# Designing a nanobody against ribonuclease VapC

The target is ribonuclease VapC from a Flavobacteriales bacterium.

Target sequence: MSGESLVLDTNVALFLLRGDRSAADAIAGQRVVISFITYMELLSKPGMSRAETKAVTAFVNEWPMIELDARIMEEAIRLRKTYRLKIPDAIVAATALTQQIPLLTADGDFERIKDEVAVLMYEV

Starting nanobody, numbered sequentially rather than by an antibody scheme: QVQLVETGGGLVQPGGSLRLSCTASGFEFSKRMMTWYRQAPGKQRELVAVINADGTSTNYTDSVRGRFTISRDNTKNMVYLQMNSLKPEDTAVYYCNVQGYRSWGQGTQVTVSS

Computed backbone of the complex, before any changes:
Amino acid sequence: MSGESLVLDTNVALFLLRGDRSAADAIAGQRVVISFITYMELLSKPGMSRAETKAVTAFVNEWPMIELDARIMEEAIRLRKTYRLKIPDAIVAATALTQQIPLLTADGDFERIKDEVAVLMYEV
Amino acid sequence: QVQLVETGGGLVQPGGSLRLSCTASGFEFSKRMMTWYRQAPGKQRELVAVINADGTSTNYTDSVRGRFTISRDNTKNMVYLQMNSLKPEDTAVYYCNVQGYRSWGQGTQVTVSS
Repeated sequence: MSGESLVLDTNVALFLLRGDRSAADAIAGQRVVISFITYMELLSKPGMSRAETKAVTAFVNEWPMIELDARIMEEAIRLRKTYRLKIPDAIVAATALTQQIPLLTADGDFERIKDEVAVLMYEV
Repeated sequence: QVQLVETGGGLVQPGGSLRLSCTASGFEFSKRMMTWYRQAPGKQRELVAVINADGTSTNYTDSVRGRFTISRDNTKNMVYLQMNSLKPEDTAVYYCNVQGYRSWGQGTQVTVSS
């Protein structure tokens, strides 16, 4: 639990699953975690074959997952109301906030929360 | 009450160096991630660097990577930003911040001009 360096959003996690070198470089030498909502999004993609599901499951299980608890839920509600975030984004942001680590994302919607949550933008 | 006081700004020539300091109080400093932001005239405040609670992990926005170094001293409740190879584009008011609080100090002005 201690020493976690970055929360990933779903898009960055997908780039890593596809072997994207830029994404691998962005997390090099750091510990990464995902929220439970990112876990759900990665494993619930419609149209995944049985083989794809097995591969994604194995890969994602190598990352620590931060489950929803009362503290994350309370912060997600507040962040959604304050910044008008979609619920999945609010949960990801609340996870980064409560864990006291930055969020690595490709989603520009997280620019809204930069005064409160440290957001590192992944591009390319 | 959270207080953040930035010092160390000034006027410097391109290629020069400055070291910014931030004194923090009113929260458990050693348990919180600390961040430097900057705001140039007419622009939104942008993230510059982050450092985790025990100082073992850092990250930077791309425009400063390799030139700026964030560090902290948990015995003094201080965060630092060593800025090297300064460029005119680095001209801004610099602010430190603690994640989860919407309070800001006065900041410290950095001006890079020939």

Every structure, outcome and statement about binding here comes from computational prediction rather than measurement.

## Step 1

Mutating the nanobody's methionine 33 to tyrosine, in CDR1, sharply decreases predicted affinity. Met33 lies against target Gln100 and Ile101, and its backbone hydrogen-bonds to the former. The variant cannot be placed reliably, perhaps because a rigid ring is too bulky here. The starting design remains the incumbent, the best so far.

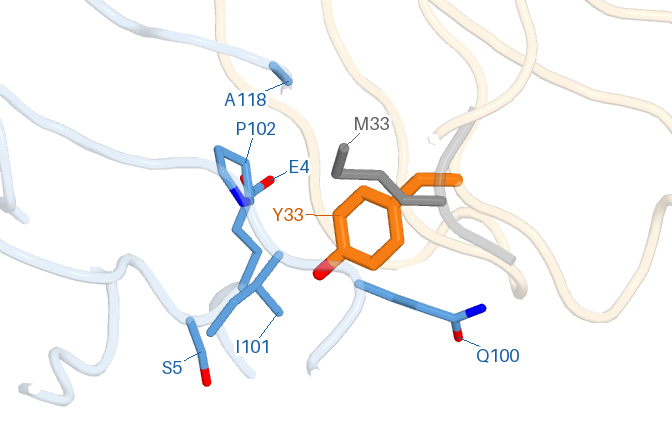
Methionine 33 to tyrosine near target Gln100, Ile101 and Pro102, with the old side chain gray, the new one orange and target residues blue. Dashes in these pictures mark polar contacts in a single prediction; a bond that most other predictions lack is treated as absent in the text.

## Step 2

Changing arginine 32 to lysine, also in CDR1, is expected to enhance affinity. Arg32 rests on target Gln100 and hydrogen-bonds to it, whereas lysine only grazes it. Meanwhile, nanobody framework residue Leu47 gains contact with target Leu120, a hydrophobic pairing that may outweigh the lost bond. This variant becomes the incumbent.

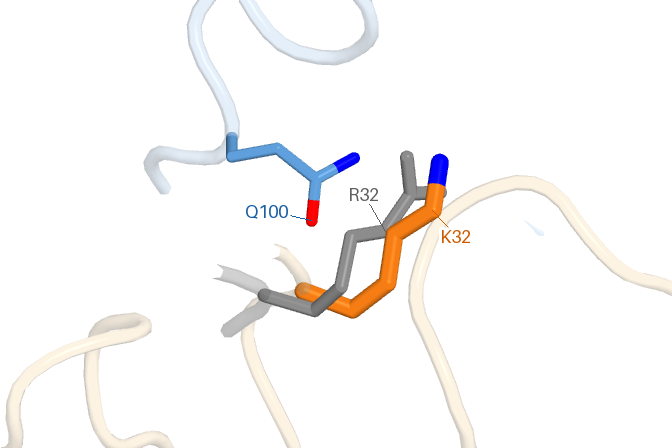
Arginine 32 to lysine beside target Gln100.

## Step 3

Three CDR1 mutations, lysine 31 to leucine, lysine 32 to asparagine and methionine 33 to leucine, are computed to be strongly unfavorable. Both lysines only brush target Gln100, while Met33 contacts target Gln100, Ile101 and Pro102. No dependable binding arrangement emerges, and the cause cannot be assigned to one mutation. The incumbent stands.

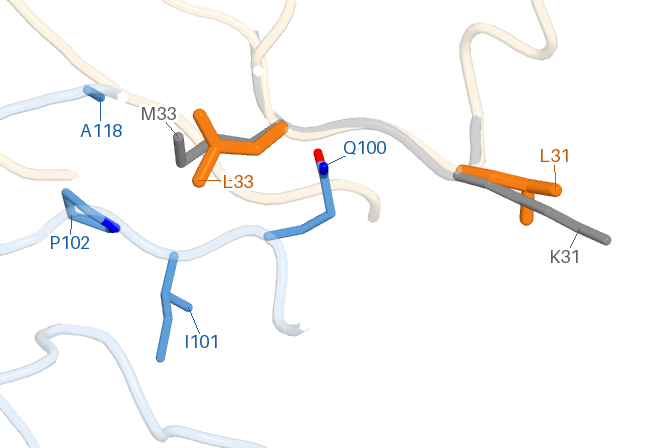
Methionine 33 to leucine and lysine 31 to leucine, overlaid on the earlier pose near target Gln100 and Ile101.

## Step 4

With arginine 102 to asparagine, in CDR3, predicted affinity decreases steeply. Arg102 hydrogen-bonds to target helix residue Tyr83 and lies along target Glu116. Short, neutral asparagine probably lacks the reach and charge that suit this acidic neighborhood. The model finds no convincing pose, and arginine stays.

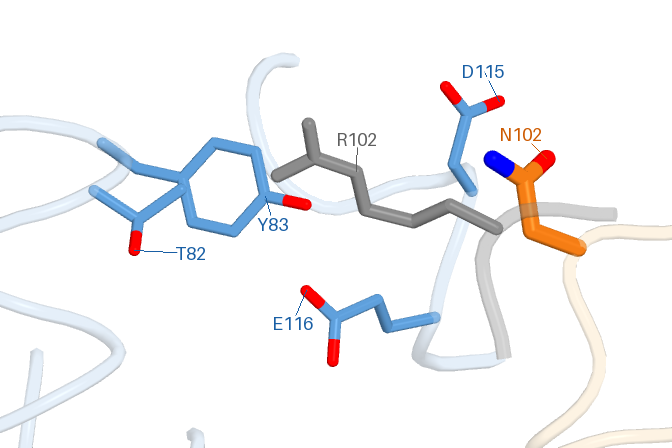
Arginine 102 to asparagine near target Tyr83, Asp115 and Glu116.

## Step 5

The CDR3 mutation glutamine 99 to lysine is expected to reduce affinity greatly. Gln99 nestles against target Leu97, Gln100 and Val117 and hydrogen-bonds to the backbones of target Ala96, Ile101 and Ala118. An amide both donates and accepts hydrogen bonds, whereas lysine only donates and would bring charge into a largely nonpolar setting. That may explain why the variant's placement is uncertain. Glutamine is retained.

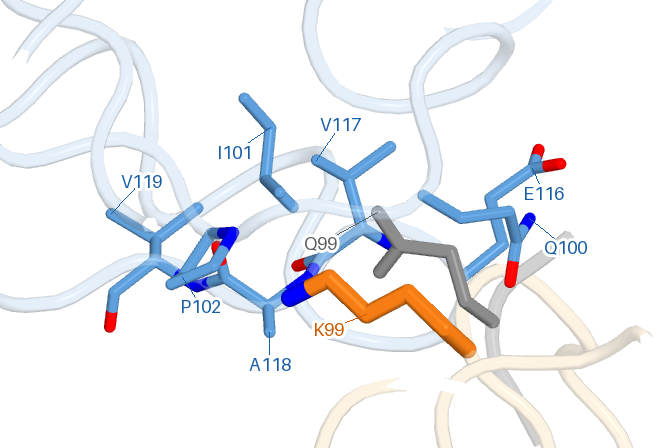
Glutamine 99 to lysine, overlaid on the earlier pose near target Gln100, Ile101, Val117 and Ala118.

## Step 6

Mutating methionine 33 to glycine, in CDR1, greatly increases predicted affinity. Methionine's packing against target Gln100, Ile101 and Pro102 disappears, and glycine scarcely reaches Gln100. Other nanobody residues take over: the Lys31 backbone hydrogen-bonds to target Gln100, Asn52 rests against it, and Val50 meets target Ala118. In exchange, nanobody Asn59 leaves target Leu120, and Gln99 releases target Ala96 and Leu97.

Removing the side chain apparently lets the nanobody settle into a different fit. The variant, carrying Lys32 and Gly33, is the new incumbent.

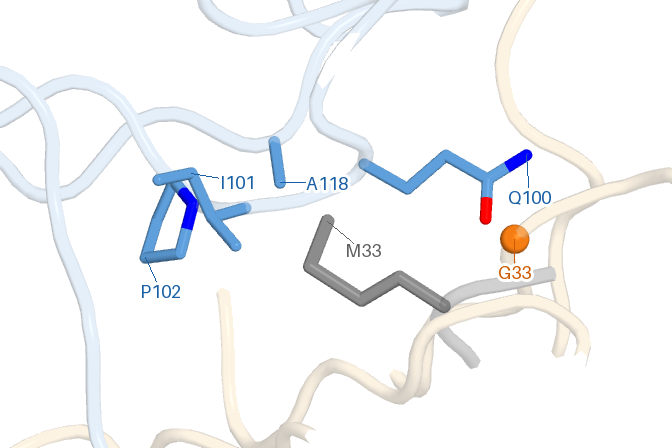
Methionine 33 to glycine near target Gln100, Ile101, Pro102 and Ala118.

## Step 7

Combining threonine 35 to glutamate in CDR1 with valine 98 to isoleucine and glycine 100 to glutamate in CDR3 decreases predicted affinity markedly. Thr35 skims target Ala118, Val98 has no consistent partner, and Gly100 shares a backbone hydrogen bond with target Glu116. Added negative charge could be repelled by target Asp115 and Glu116, but without a trustworthy pose or separate tests this is conjecture. None is kept.

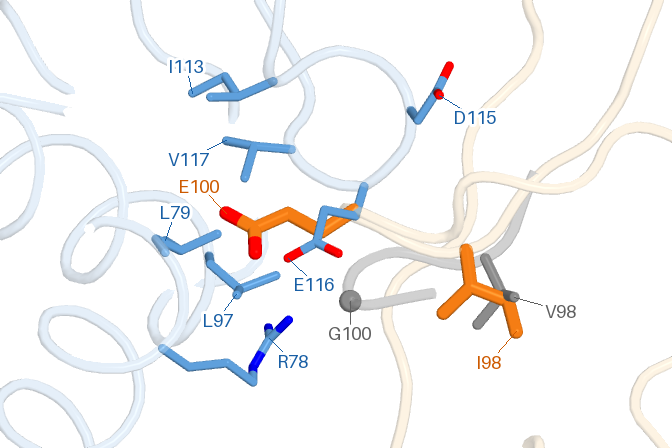
Glycine 100 to glutamate and valine 98 to isoleucine, overlaid on the earlier pose near target Asp115, Glu116 and Val117.

## Step 8

Glycine 33 to threonine in CDR1, with glycine 55 to alanine and threonine 56 to serine in CDR2, is computed to be highly unfavorable. Thr33 gains hydrogen bonds and packing with target Gln100, but nanobody Lys31, Asn52 and Ala53 lose their hold on that residue. The backbone bonds from Gly55 to target Ser2 and from Thr56 to target Gly3 also vanish.

New contacts, including a salt bridge from nanobody Arg45 to target Asp115, seem not to compensate, though no single mutation can be blamed. The incumbent is unchanged.

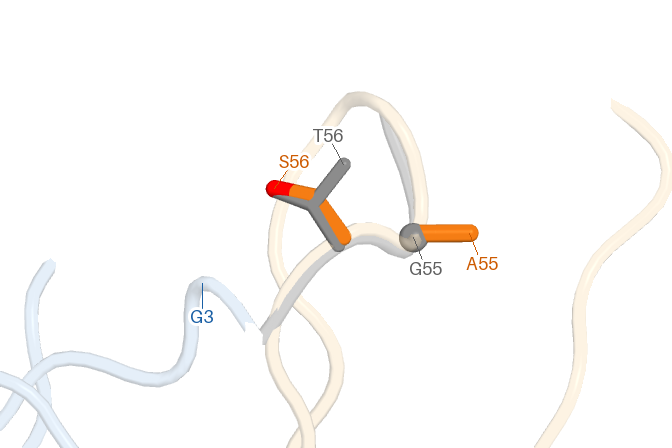
Threonine 56 to serine and glycine 55 to alanine near target Gly3, with the old binder overlaid on the new pose.

## Step 9

Predicted affinity decreases substantially with asparagine 59 to glycine, in CDR2. Asn59 hydrogen-bonds to target Gln30 and the backbone of target Ser5, and sits against target Pro102. Glycine has no side chain to fill this space and may loosen the nanobody's backbone. No reliable complex is obtained, so asparagine remains.

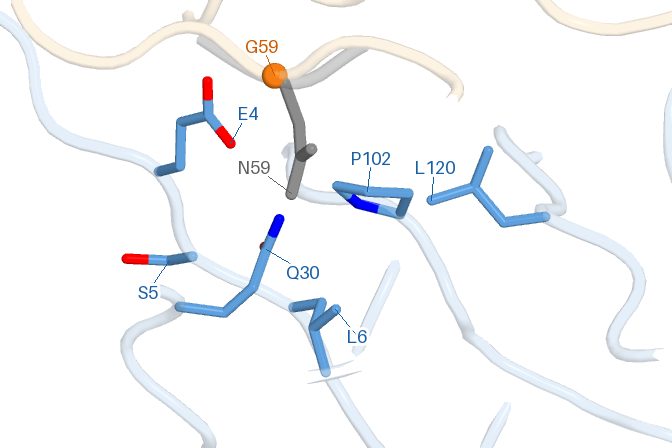
Asparagine 59 to glycine, overlaid on the earlier pose near target Ser5, Gln30 and Pro102.

## Step 10

Serine 57 to asparagine and threonine 58 to serine in CDR2, together with asparagine 97 to tryptophan in CDR3, are expected to reduce affinity severely. Ser57 lightly touches target Gly3, Ser5 and Ile101, Thr58 pairs its backbone with target Gly3, and Asn97 hydrogen-bonds to the backbone of target Asp115. Tryptophan might crowd that last site, but the pose is unresolved and the effects are inseparable. All three are discarded.

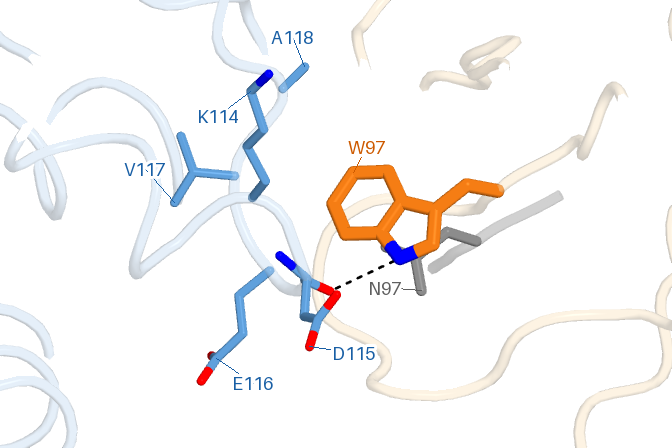
Asparagine 97 to tryptophan near target Lys114, Asp115 and Glu116.

## Step 11

Lysine 32 to arginine in CDR1, threonine 58 to histidine in CDR2 and tyrosine 101 to lysine in CDR3 together increase predicted affinity. His58 preserves the backbone bond to target Gly3 and adds packing against it. Arg32, reversing step 2, only grazes target Gln100. Lys101 remains as peripheral as tyrosine was, although its charge could complement target Asp115 and Glu116. The credit belongs to the set, and all three pass into the new incumbent.

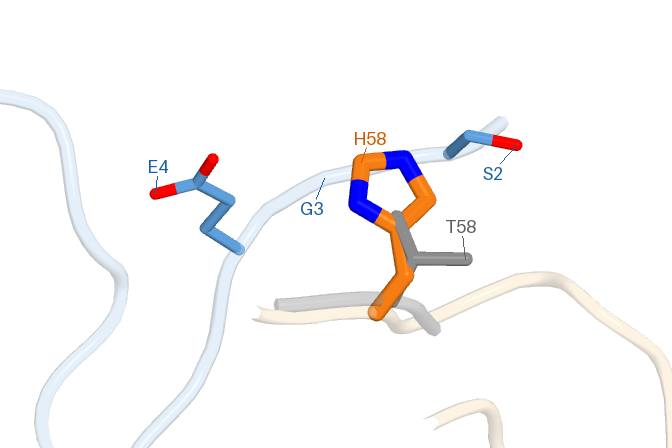
Threonine 58 to histidine beside target Ser2, Gly3 and Glu4.

## Step 12

In CDR2, alanine 53 to valine is computed to be very unfavorable. Its backbone bond to target Gln100 survives, but nanobody Lys31 loses its own bond there, His58 stops packing against target Gly3, and Arg102 leaves target Glu116. Nanobody Tyr37 and Leu47 gain contacts around target Val119. The branched side chain may shift the interface, though these exchanges do not clearly explain so large a penalty. Alanine stays.

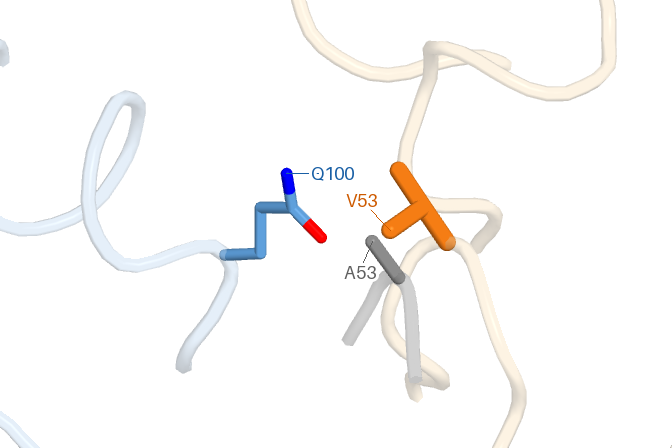
Alanine 53 to valine beside target Gln100.

## Step 13

Mutating asparagine 59 to phenylalanine, in CDR2, leaves predicted affinity essentially unchanged. The ring trades asparagine's hydrogen bonds for packing against target Glu4, Leu6, Pro102 and Leu120. Nanobody His58 loses target Gly3, while Tyr37 switches its hydrogen bonding from the backbone of target Lys114 to those of Val117 and Val119. Together with step 9, this suggests that the site needs filling but accepts polar or hydrophobic contact. The incumbent keeps Asn59.

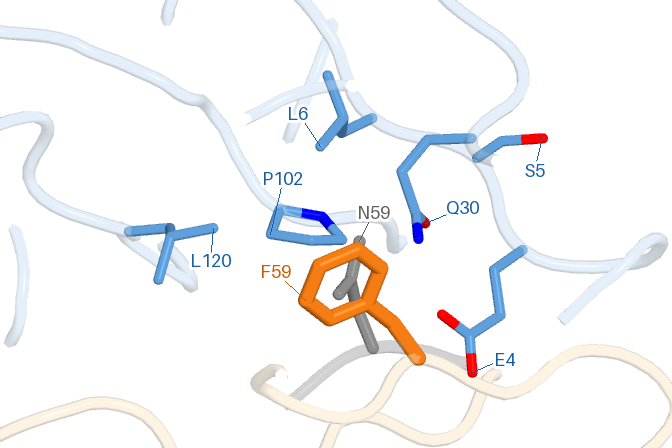
Asparagine 59 to phenylalanine among target Glu4, Leu6, Pro102 and Leu120.

## Step 14

A large decrease in predicted affinity follows glycine 100 to arginine, in CDR3. Arginine keeps the backbone bond to target Glu116, reaches target Leu97 and forms a salt bridge with target Glu75. However, it also presses against positively charged target Arg78, while nanobody Tyr37 and Arg102 lose their packing with target Lys114 and Glu116, respectively. Crowding and repulsion plausibly outweigh the salt bridge. Glycine is retained.

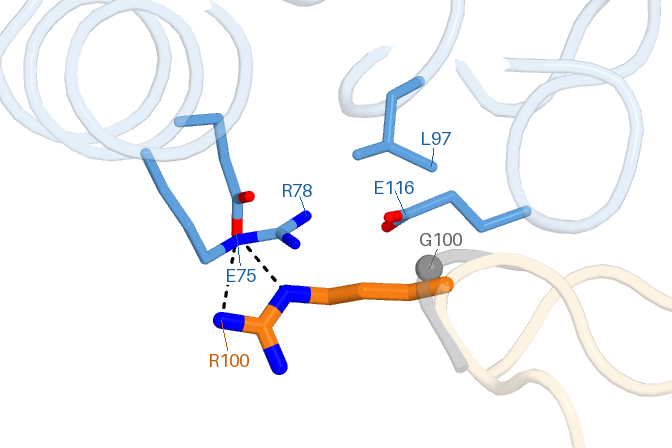
Glycine 100 to arginine near target Glu75, Arg78, Leu97 and Glu116.

## Step 15

Lysine 31 to glutamine, in CDR1, is computed to be about neutral. Both residues hydrogen-bond to target Gln100 through their backbone, which probably explains why the side-chain charge matters little. The incumbent keeps lysine.

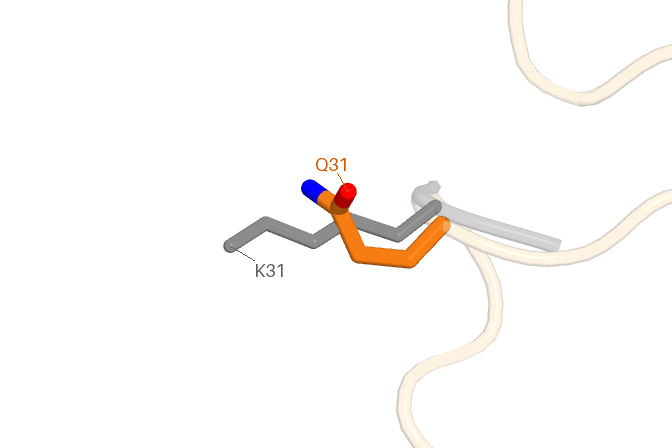
Lysine 31 to glutamine, with no target residue close enough to be drawn.

## Step 16

Threonine 56 to glycine in CDR2, plus glycine 100 to arginine and arginine 102 to lysine in CDR3, is expected to reduce affinity considerably. Gly56 preserves the backbone bond to target Gly3. Lys102 exchanges packing against target Glu116 for contact with target Asp115 and a hydrogen bond to target Tyr83. Arg100 again pairs with target Glu75 while crowding target Arg78. Step 14 makes it the likeliest cause, and the incumbent holds.

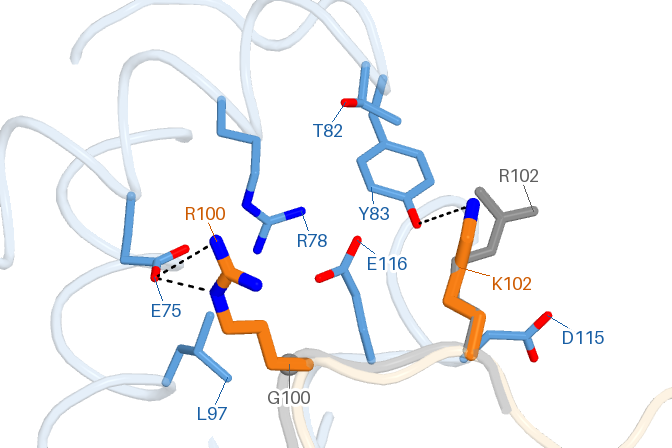
Glycine 100 to arginine and arginine 102 to lysine near target Glu75, Arg78, Tyr83 and Asp115.

## The resulting design

The best design is the one from step 11. It differs from the start by methionine 33 to glycine, threonine 58 to histidine and tyrosine 101 to lysine. Its interface is confidently modelled, and its predicted affinity is much higher.

Final sequence: QVQLVETGGGLVQPGGSLRLSCTASGFEFSKRGMTWYRQAPGKQRELVAVINADGTSHNYTDSVRGRFTISRDNTKNMVYLQMNSLKPEDTAVYYCNVQGKRSWGQGTQVTVSS

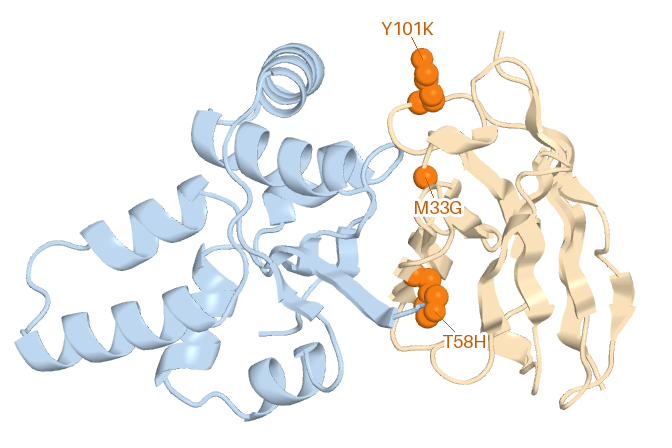
The final complex, with the target pale blue, the nanobody pale orange and side chains that differ from the start as orange spheres.

## What the target asks of a binder

The predictions favor a close fit built largely on backbone hydrogen bonds. Nanobody residues 55, 56 and 58 engage target Ser2 and Gly3, residues 31 and 53 hold target Gln100, and Gly100 pairs with target Glu116. Hydrophobic Leu47 and Val50 on the nanobody cover target Pro102, Ala118 and Leu120. Its framework adds Tyr37 and Arg45 at target Lys114, Trp104 at target Asp115, and an Arg65 salt bridge to target Glu4.

On the nanobody, the models prefer glycine at 33 and 100, small alanine at 53, neutral glutamine at 99 and long, positive arginine at 102. Position 59 accepts asparagine or phenylalanine, and position 31 accepts lysine or glutamine. His58 and Lys101 are supported only as part of a combination with Arg32.

The predictions argue against adding bulk at 33 or 53, stripping the side chain from 59, putting lysine at 99 or asparagine at 102, and placing arginine at 100, where even a new salt bridge comes with lower predicted affinity.